# Side chains at the interface: a minibinder for acyl carrier protein

A phenylalanine is the only aromatic residue in our site on the Pseudomonas acyl carrier protein, a largely helical surface of aliphatic, polar and acidic side chains. What should a 64-residue minibinder set against it? Every structure and outcome here is computed, so binding is a model's prediction rather than a measurement.

Target sequence: MTAYESAPITKELAIQWCKGQISQLLNAPGSTIDEDKDFSELGLDSSLAVSLLIEIEQEYGVEISAEELFDNPNITAVAELIIAGAGKSGK

Starting binder, our first lead: SSPFLDRQMRRIIDALRNGGESAFLAAAVDSFREIRRNRPDETRPFVFRLHDRYQAAIAELAAQ

Structure prediction before any mutation:
Amino acid sequence: MTAYESAPITKELAIQWCKGQISQLLNAPGSTIDEDKDFSELGLDSSLAVSLLIEIEQEYGVEISAEELFDNPNITAVAELIIAGAGKSGK
Amino acid sequence: SSPFLDRQMRRIIDALRNGGESAFLAAAVDSFREIRRNRPDETRPFVFRLHDRYQAAIAELAAQ
Repeated sequence: MTAYESAPITKELAIQWCKGQISQLLNAPGSTIDEDKDFSELGLDSSLAVSLLIEIEQEYGVEISAEELFDNPNITAVAELIIAGAGKSGK
Repeated sequence: SSPFLDRQMRRIIDALRNGGESAFLAAAVDSFREIRRNRPDETRPFVFRLHDRYQAAIAELAAQ
């Protein structure tokens, strides 16, 4: 997968990446992180959720608005936003 | 503890008090982008300071 600069990104990869970030923020094993639970139920307060958005912009170049995050504040929804923003030309 | 960062913190915490969680998030994102663009080495320390101030502000609001 090094012949083309466009690296593949899947929803599953984005979910796993988000779990890794949240695991570090919460100091919790990634296996305990349910991608369909609201961030508040995981123990991720709004200030930590903002840091996740900033890391997403750094890693994927995707801007997610606070409004988008607030509408569906879980990892699965965020991963879908990442895919939509990063994979436009691929879809 | 620069005046620039102090203004960013005050703006964000005021947004929380005046407009709740959604206003807080919008203000925080704007401030983080400005900090990253202009002072990238200070973004990560700012995350931890904001987290502390956010928890203090939430606790004060809940006590009222």

## Round 1: L to M at position 25, F to L at 32, L to R at 61

On binder helix 2, L25 rests against target V50 and F70, and F32 against V50 and I54. L61, on helix 3, has no steady contact. If we make these changes, which way does binding move?

Upward, most likely, and this becomes the current lead. M25 additionally reaches target S46, L32 keeps only I54, and R61 stays unengaged. We cannot apportion the credit.

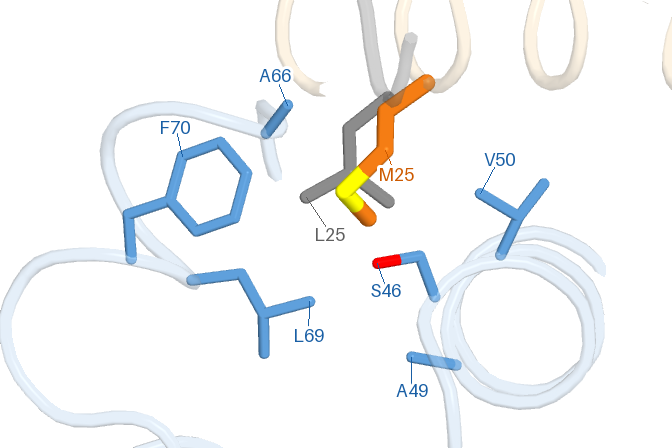
L to M at position 25, old side chain gray and new orange, with target residues including S46, V50 and F70 in blue. These views use one predicted model apiece and draw its polar contacts as dashes; a bond that most other predictions lack is treated as absent in the text.

## Round 2: L to V at position 32, R to V at 33, R to K at 36

Along helix 2, L32 touches target I54, R33 pairs with E57 and E63, and R36 engages E57, Q58 and the I54 backbone. Is the variant better, worse or the same?

Far worse, by prediction, so the lead stands. V32 and K36 keep target I54 and E57 respectively, but the other contacts go, as does binder H51's bond to D45. Losing arginines beside an acidic patch plausibly hurts.

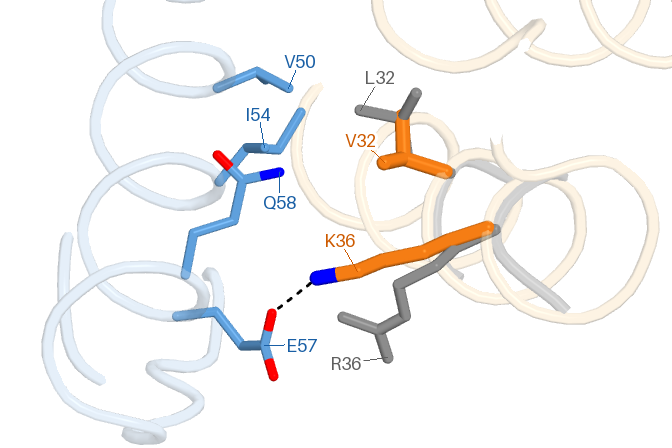
R to K at position 36 and L to V at 32 near target I54 and E57, with the old binder laid onto the new pose.

## Round 3: F to G at position 48

F48, on helix 3, leans on target L25. Without its ring, how well does the binder bind?

Probably about as well as before, and we keep F48. Glycine makes no steady contact, and binder R33 loses target E63, suggesting that both interactions are dispensable.

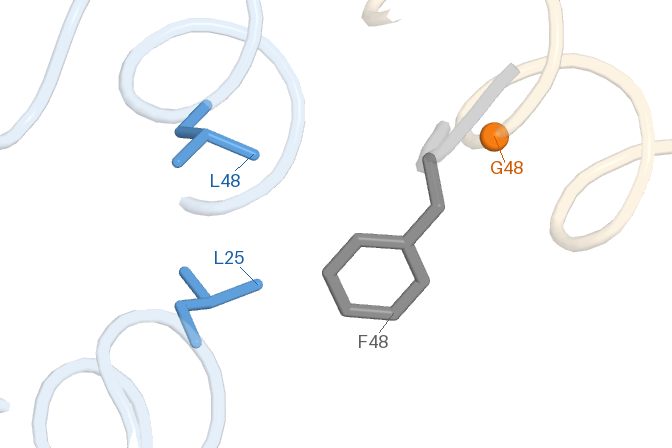
F to G at position 48, near target L25 and L48.

## Round 4: F to Y at position 48, Q to E at 55

F48 meets target L25, while Q55, further along helix 3, hydrogen-bonds to D45. Do these changes destabilize the association?

Yes, it is predicted to be less stable, and we drop them. Y48 only grazes target L25, and R33 loses E63. The binder's new E55 sits near target D45, making charge repulsion a likely cause.

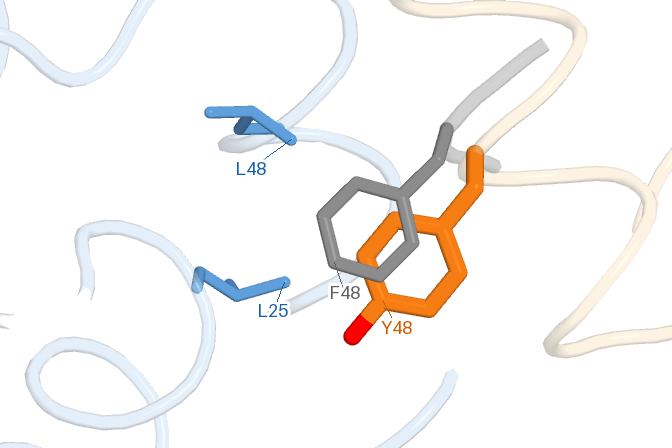
F to Y at position 48, beside target L25 and L48.

## Round 5: M to V at position 25, V to S at 47

M25 touches target S46, V50 and F70, and V47, on helix 3, lies against S51. Suppose the current lead takes both changes: where does binding go?

Upward, we expect, and both carry forward. V25 settles against target V50, and binder S47 hydrogen-bonds to S51. Pairing hydroxyls may help, but neither change is tested alone.

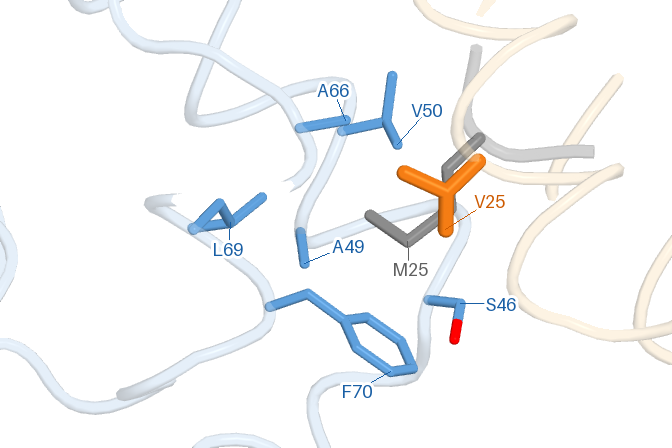
M to V at position 25, near target S46, V50 and F70.

## Round 6: F to S at position 24

F24, on helix 2, covers target S46 and S47. Is serine better, worse or the same here?

Far worse in the model, so F24 stays. Serine finds no steady partner, and binder H51 loses target D45. Apparently even small polar residues offer a useful surface for a ring.

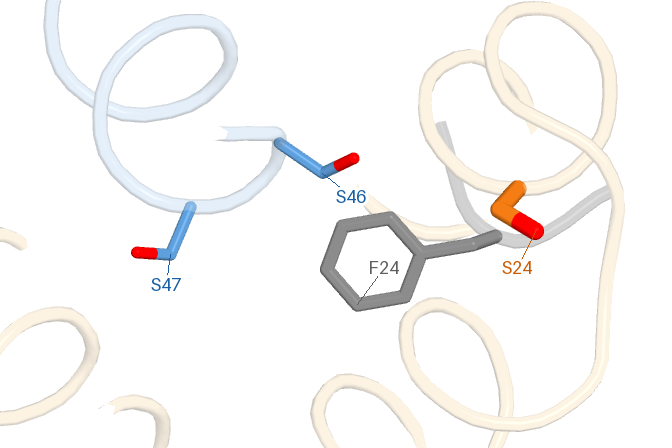
F to S at position 24, by target S46 and S47.

## Round 7: H to Y at position 51, Y to L at 54

On helix 3, H51 hydrogen-bonds to target D45 and S47 and touches L48, while Y54 rests on the same D45 and S47. How well does the altered binder bind?

Probably far less well, and the lead holds. Y51 touches target D45 and L48 without hydrogen bonds, and L54 keeps only target S47. Binder E21 gains packing against S46, but bulk alone seems a poor substitute for histidine's bonds.

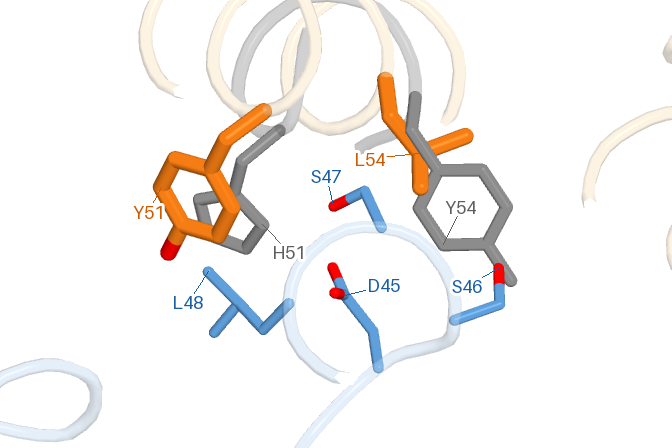
H to Y at position 51 and Y to L at 54, around target D45, S47 and L48.

## Round 8: F to N at position 24, T to F at 43

F24 lies over target S46 and S47, while T43, on helix 3, just brushes I54. Does this pair of changes loosen the association?

Yes, predicted stability falls, and neither is kept. N24 has no steady contact, whereas F43 meets target S51, I54 and E55. Among other shifts, binder R36 trades E57 for E55, and H51 loses target S47. Given round 6, the missing ring at 24 is the likelier culprit.

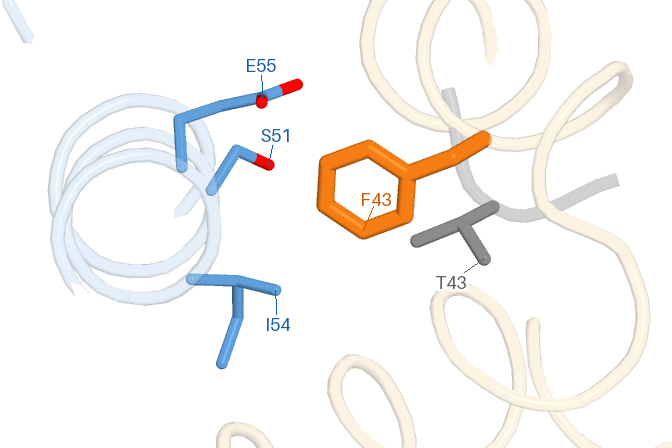
T to F at position 43, against target S51, I54 and E55.

## Round 9: D to G at position 41, S to V at 47, F to Y at 48

On helix 3, D41 has no steady partner, S47 bonds to target S51, and F48 touches L25. Which direction would binding take?

Probably neither: it stays flat, and the lead is unchanged. G41 is unengaged, V47 rests on target S51, and Y48 skims Q24 and L25. Unless effects cancel, the hydrogen bond from round 5 matters little.

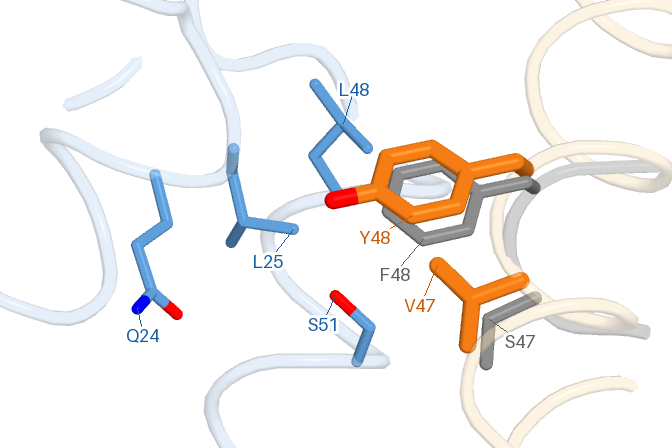
S to V at position 47 and F to Y at 48, near target Q24, L25 and S51.

## Round 10: E to A at position 21

E21, on helix 2, hydrogen-bonds to target S46. Does alanine bind better, worse or the same?

Worse, as computed, so E21 remains. Alanine scarcely reaches target S46 and F70. Binder S22 and Y54 gain contacts there, apparently too little to replace the bond.

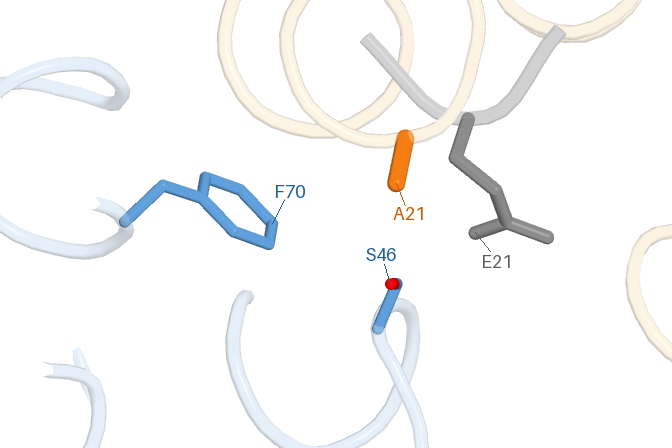
E to A at position 21, near target S46 and F70.

## Round 11: E to W at position 21, R to W at 44, H to S at 51

E21 bonds to target S46, R44 on helix 3 pairs with E55, and H51 holds target D45, S47 and L48. How well does the binder bind afterward?

Probably far less well, and we keep the lead. The model cannot place this variant reliably, so there are no contacts to interpret. Removing several polar links at once may be responsible.

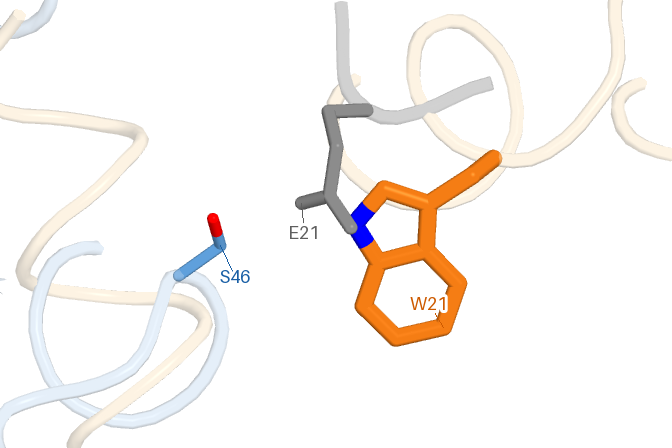
E to W at position 21 near target S46, with the variant laid onto the earlier design's pose.

## Round 12: T to F at position 43

T43 hardly reaches target I54. Does phenylalanine, on its own this time, make the association less stable?

No, it is predicted to be more stable, and this becomes the current lead. F43 spans target S51, I54 and E55, probably burying surface that threonine leaves open. Binder L32 shifts from I54 to V50, R36 switches from E57 to E55, A28 eases off V50, and R44 gains L25. Round 8 seems to have masked a useful change.

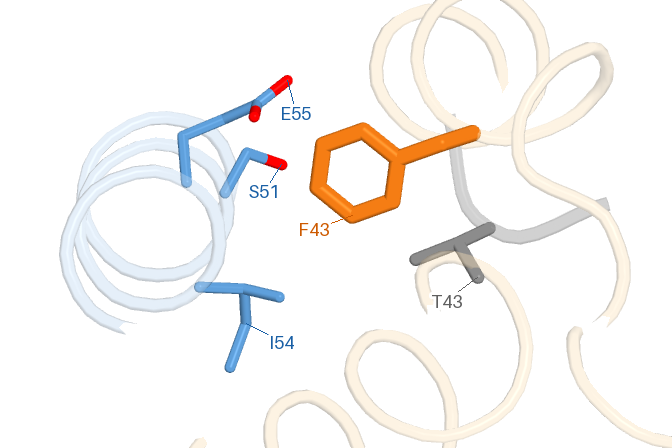
T to F at position 43, with target S51, I54 and E55.

## Round 13: E to Y at position 34, H to N at 51, A to L at 63

E34 on helix 2 and A63 on helix 3 lack steady contacts, while H51 engages target D45, S47 and L48. Which way would binding move?

Downward, most likely, so the lead stays. Y34 and L63 remain unengaged, and N51 keeps only the bond to target S47. Losing D45 and L48 is a reasonable explanation, though contacts also shift elsewhere.

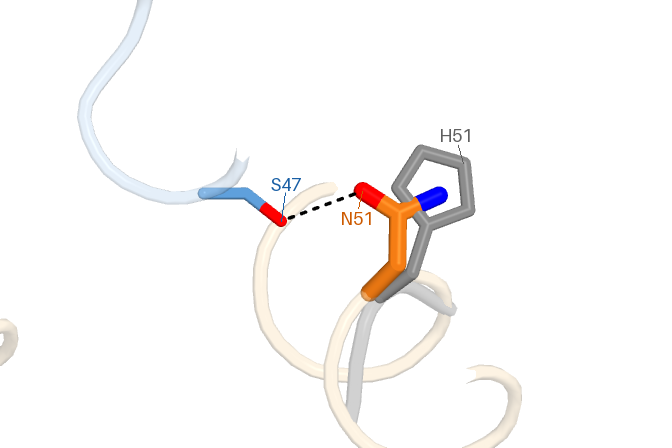
H to N at position 51 near target S47, with the old binder laid onto the new pose.

## Round 14: F to T at position 24, L to Y at 32, F to I at 48

F24 covers target S46 and S47, L32 meets V50, and F48 meets L25. Is this combination better, worse or the same?

Far worse, by prediction, and we discard it. No trustworthy arrangement emerges, so contacts cannot explain the result, although earlier rounds cast suspicion on removing F24.

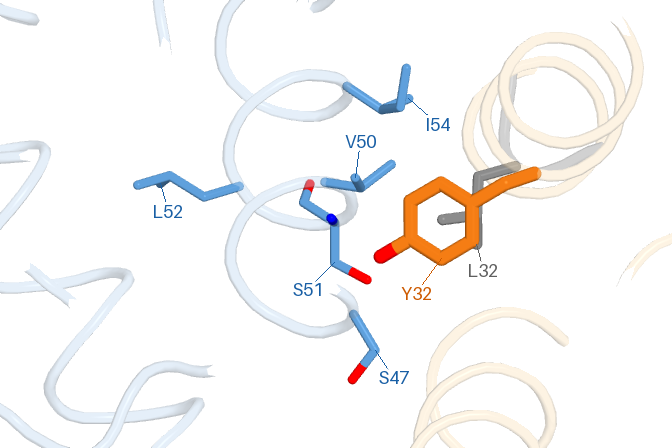
L to Y at position 32 near target V50, S51 and I54, with the variant laid onto the earlier design's pose.

## Round 15: E to V at position 21, A to L at 28, F to Y at 48

E21 bonds to target S46, A28 on helix 2 grazes V50, and F48 touches L25. How well does this version bind?

Probably less well, and the lead stands. L28 reaches target S47 and V50, and Y48 adds a bond to the Q24 backbone. But V21 is unengaged, and binder F24 and V25 lose packing, perhaps because the larger leucine displaces them.

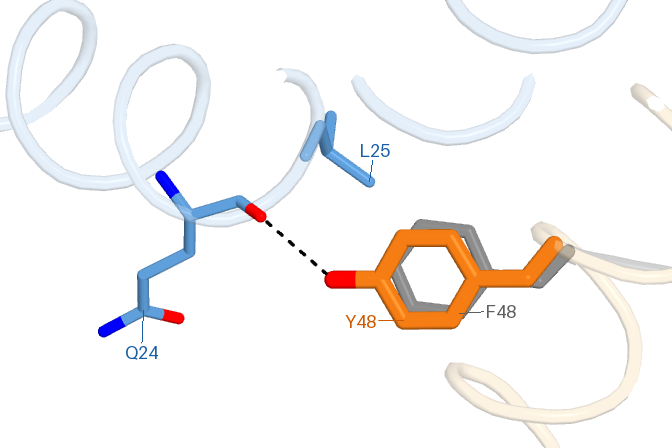
F to Y at position 48, beside target Q24 and L25.

## Round 16: F to Y at position 24

F24 sits on target S46 and S47. Does adding a hydroxyl destabilize the association?

Yes, in the model, so we retain phenylalanine. Y24 keeps only target S47, and binder V29 loses V50. The fit apparently demands more than just an aromatic ring.

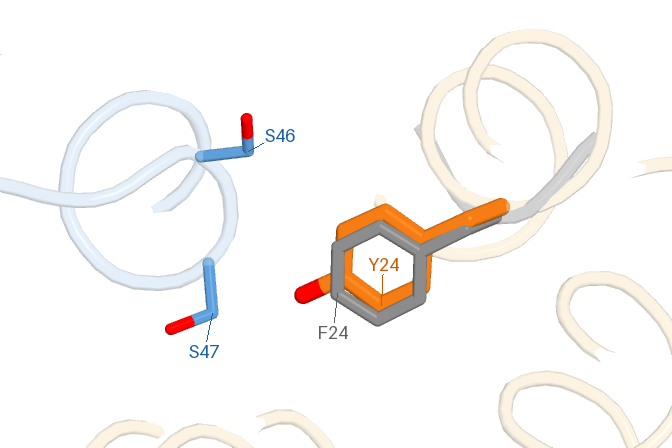
F to Y at position 24, by target S46 and S47.

## Round 17: Q to H at position 55

Q55 hydrogen-bonds to target D45. If the current lead acquires histidine here, where does binding go?

Downward, most likely, and Q55 stays. Histidine also bonds to D45, so the contacts leave this loss unexplained.

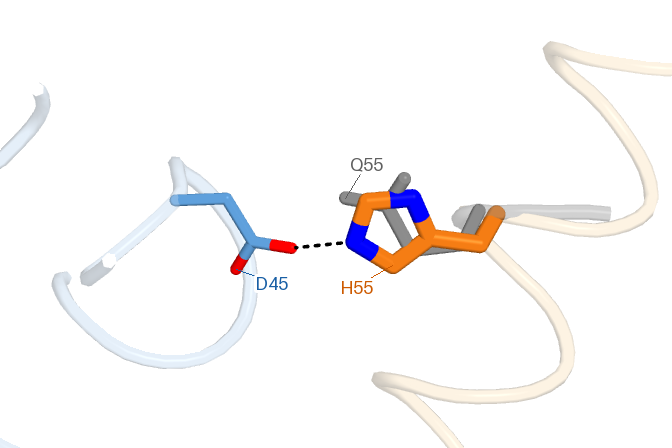
Q to H at position 55, beside target D45.

## What does this target want?

The best design comes from round 12 and is predicted to bind far better than the start. It carries L to V at position 25, F to L at 32, T to F at 43, V to S at 47 and L to R at 61.

Final sequence: SSPFLDRQMRRIIDALRNGGESAFVAAAVDSLREIRRNRPDEFRPFSFRLHDRYQAAIAERAAQ

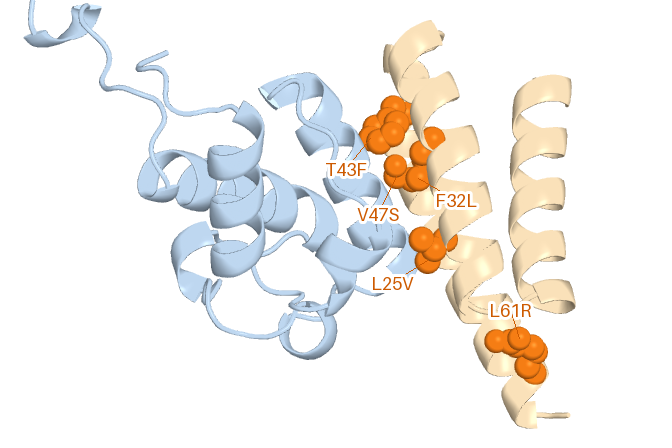
The final complex, target pale blue and binder pale orange, with side chains that differ from the start as orange spheres.

The predictions favor phenylalanine at binder position 24, over target S46 and S47, and at 43, over S51, I54 and E55. Around target D45, S46 and S47, they favor hydrogen bonds from E21, H51 and Q55, with Y54 packed alongside. Aliphatic side chains at 25 and 32 cover target V50, while arginines at 33, 36 and 44 meet E57 and E55. Support for those aliphatics and arginines, and for H51 and Y54, comes only from combined changes.

Binder position 48, and probably 47, looks more forgiving. The predictions argue against replacing F24, even with tyrosine, against stripping the polar links, and against putting an acid at position 55 beside target D45.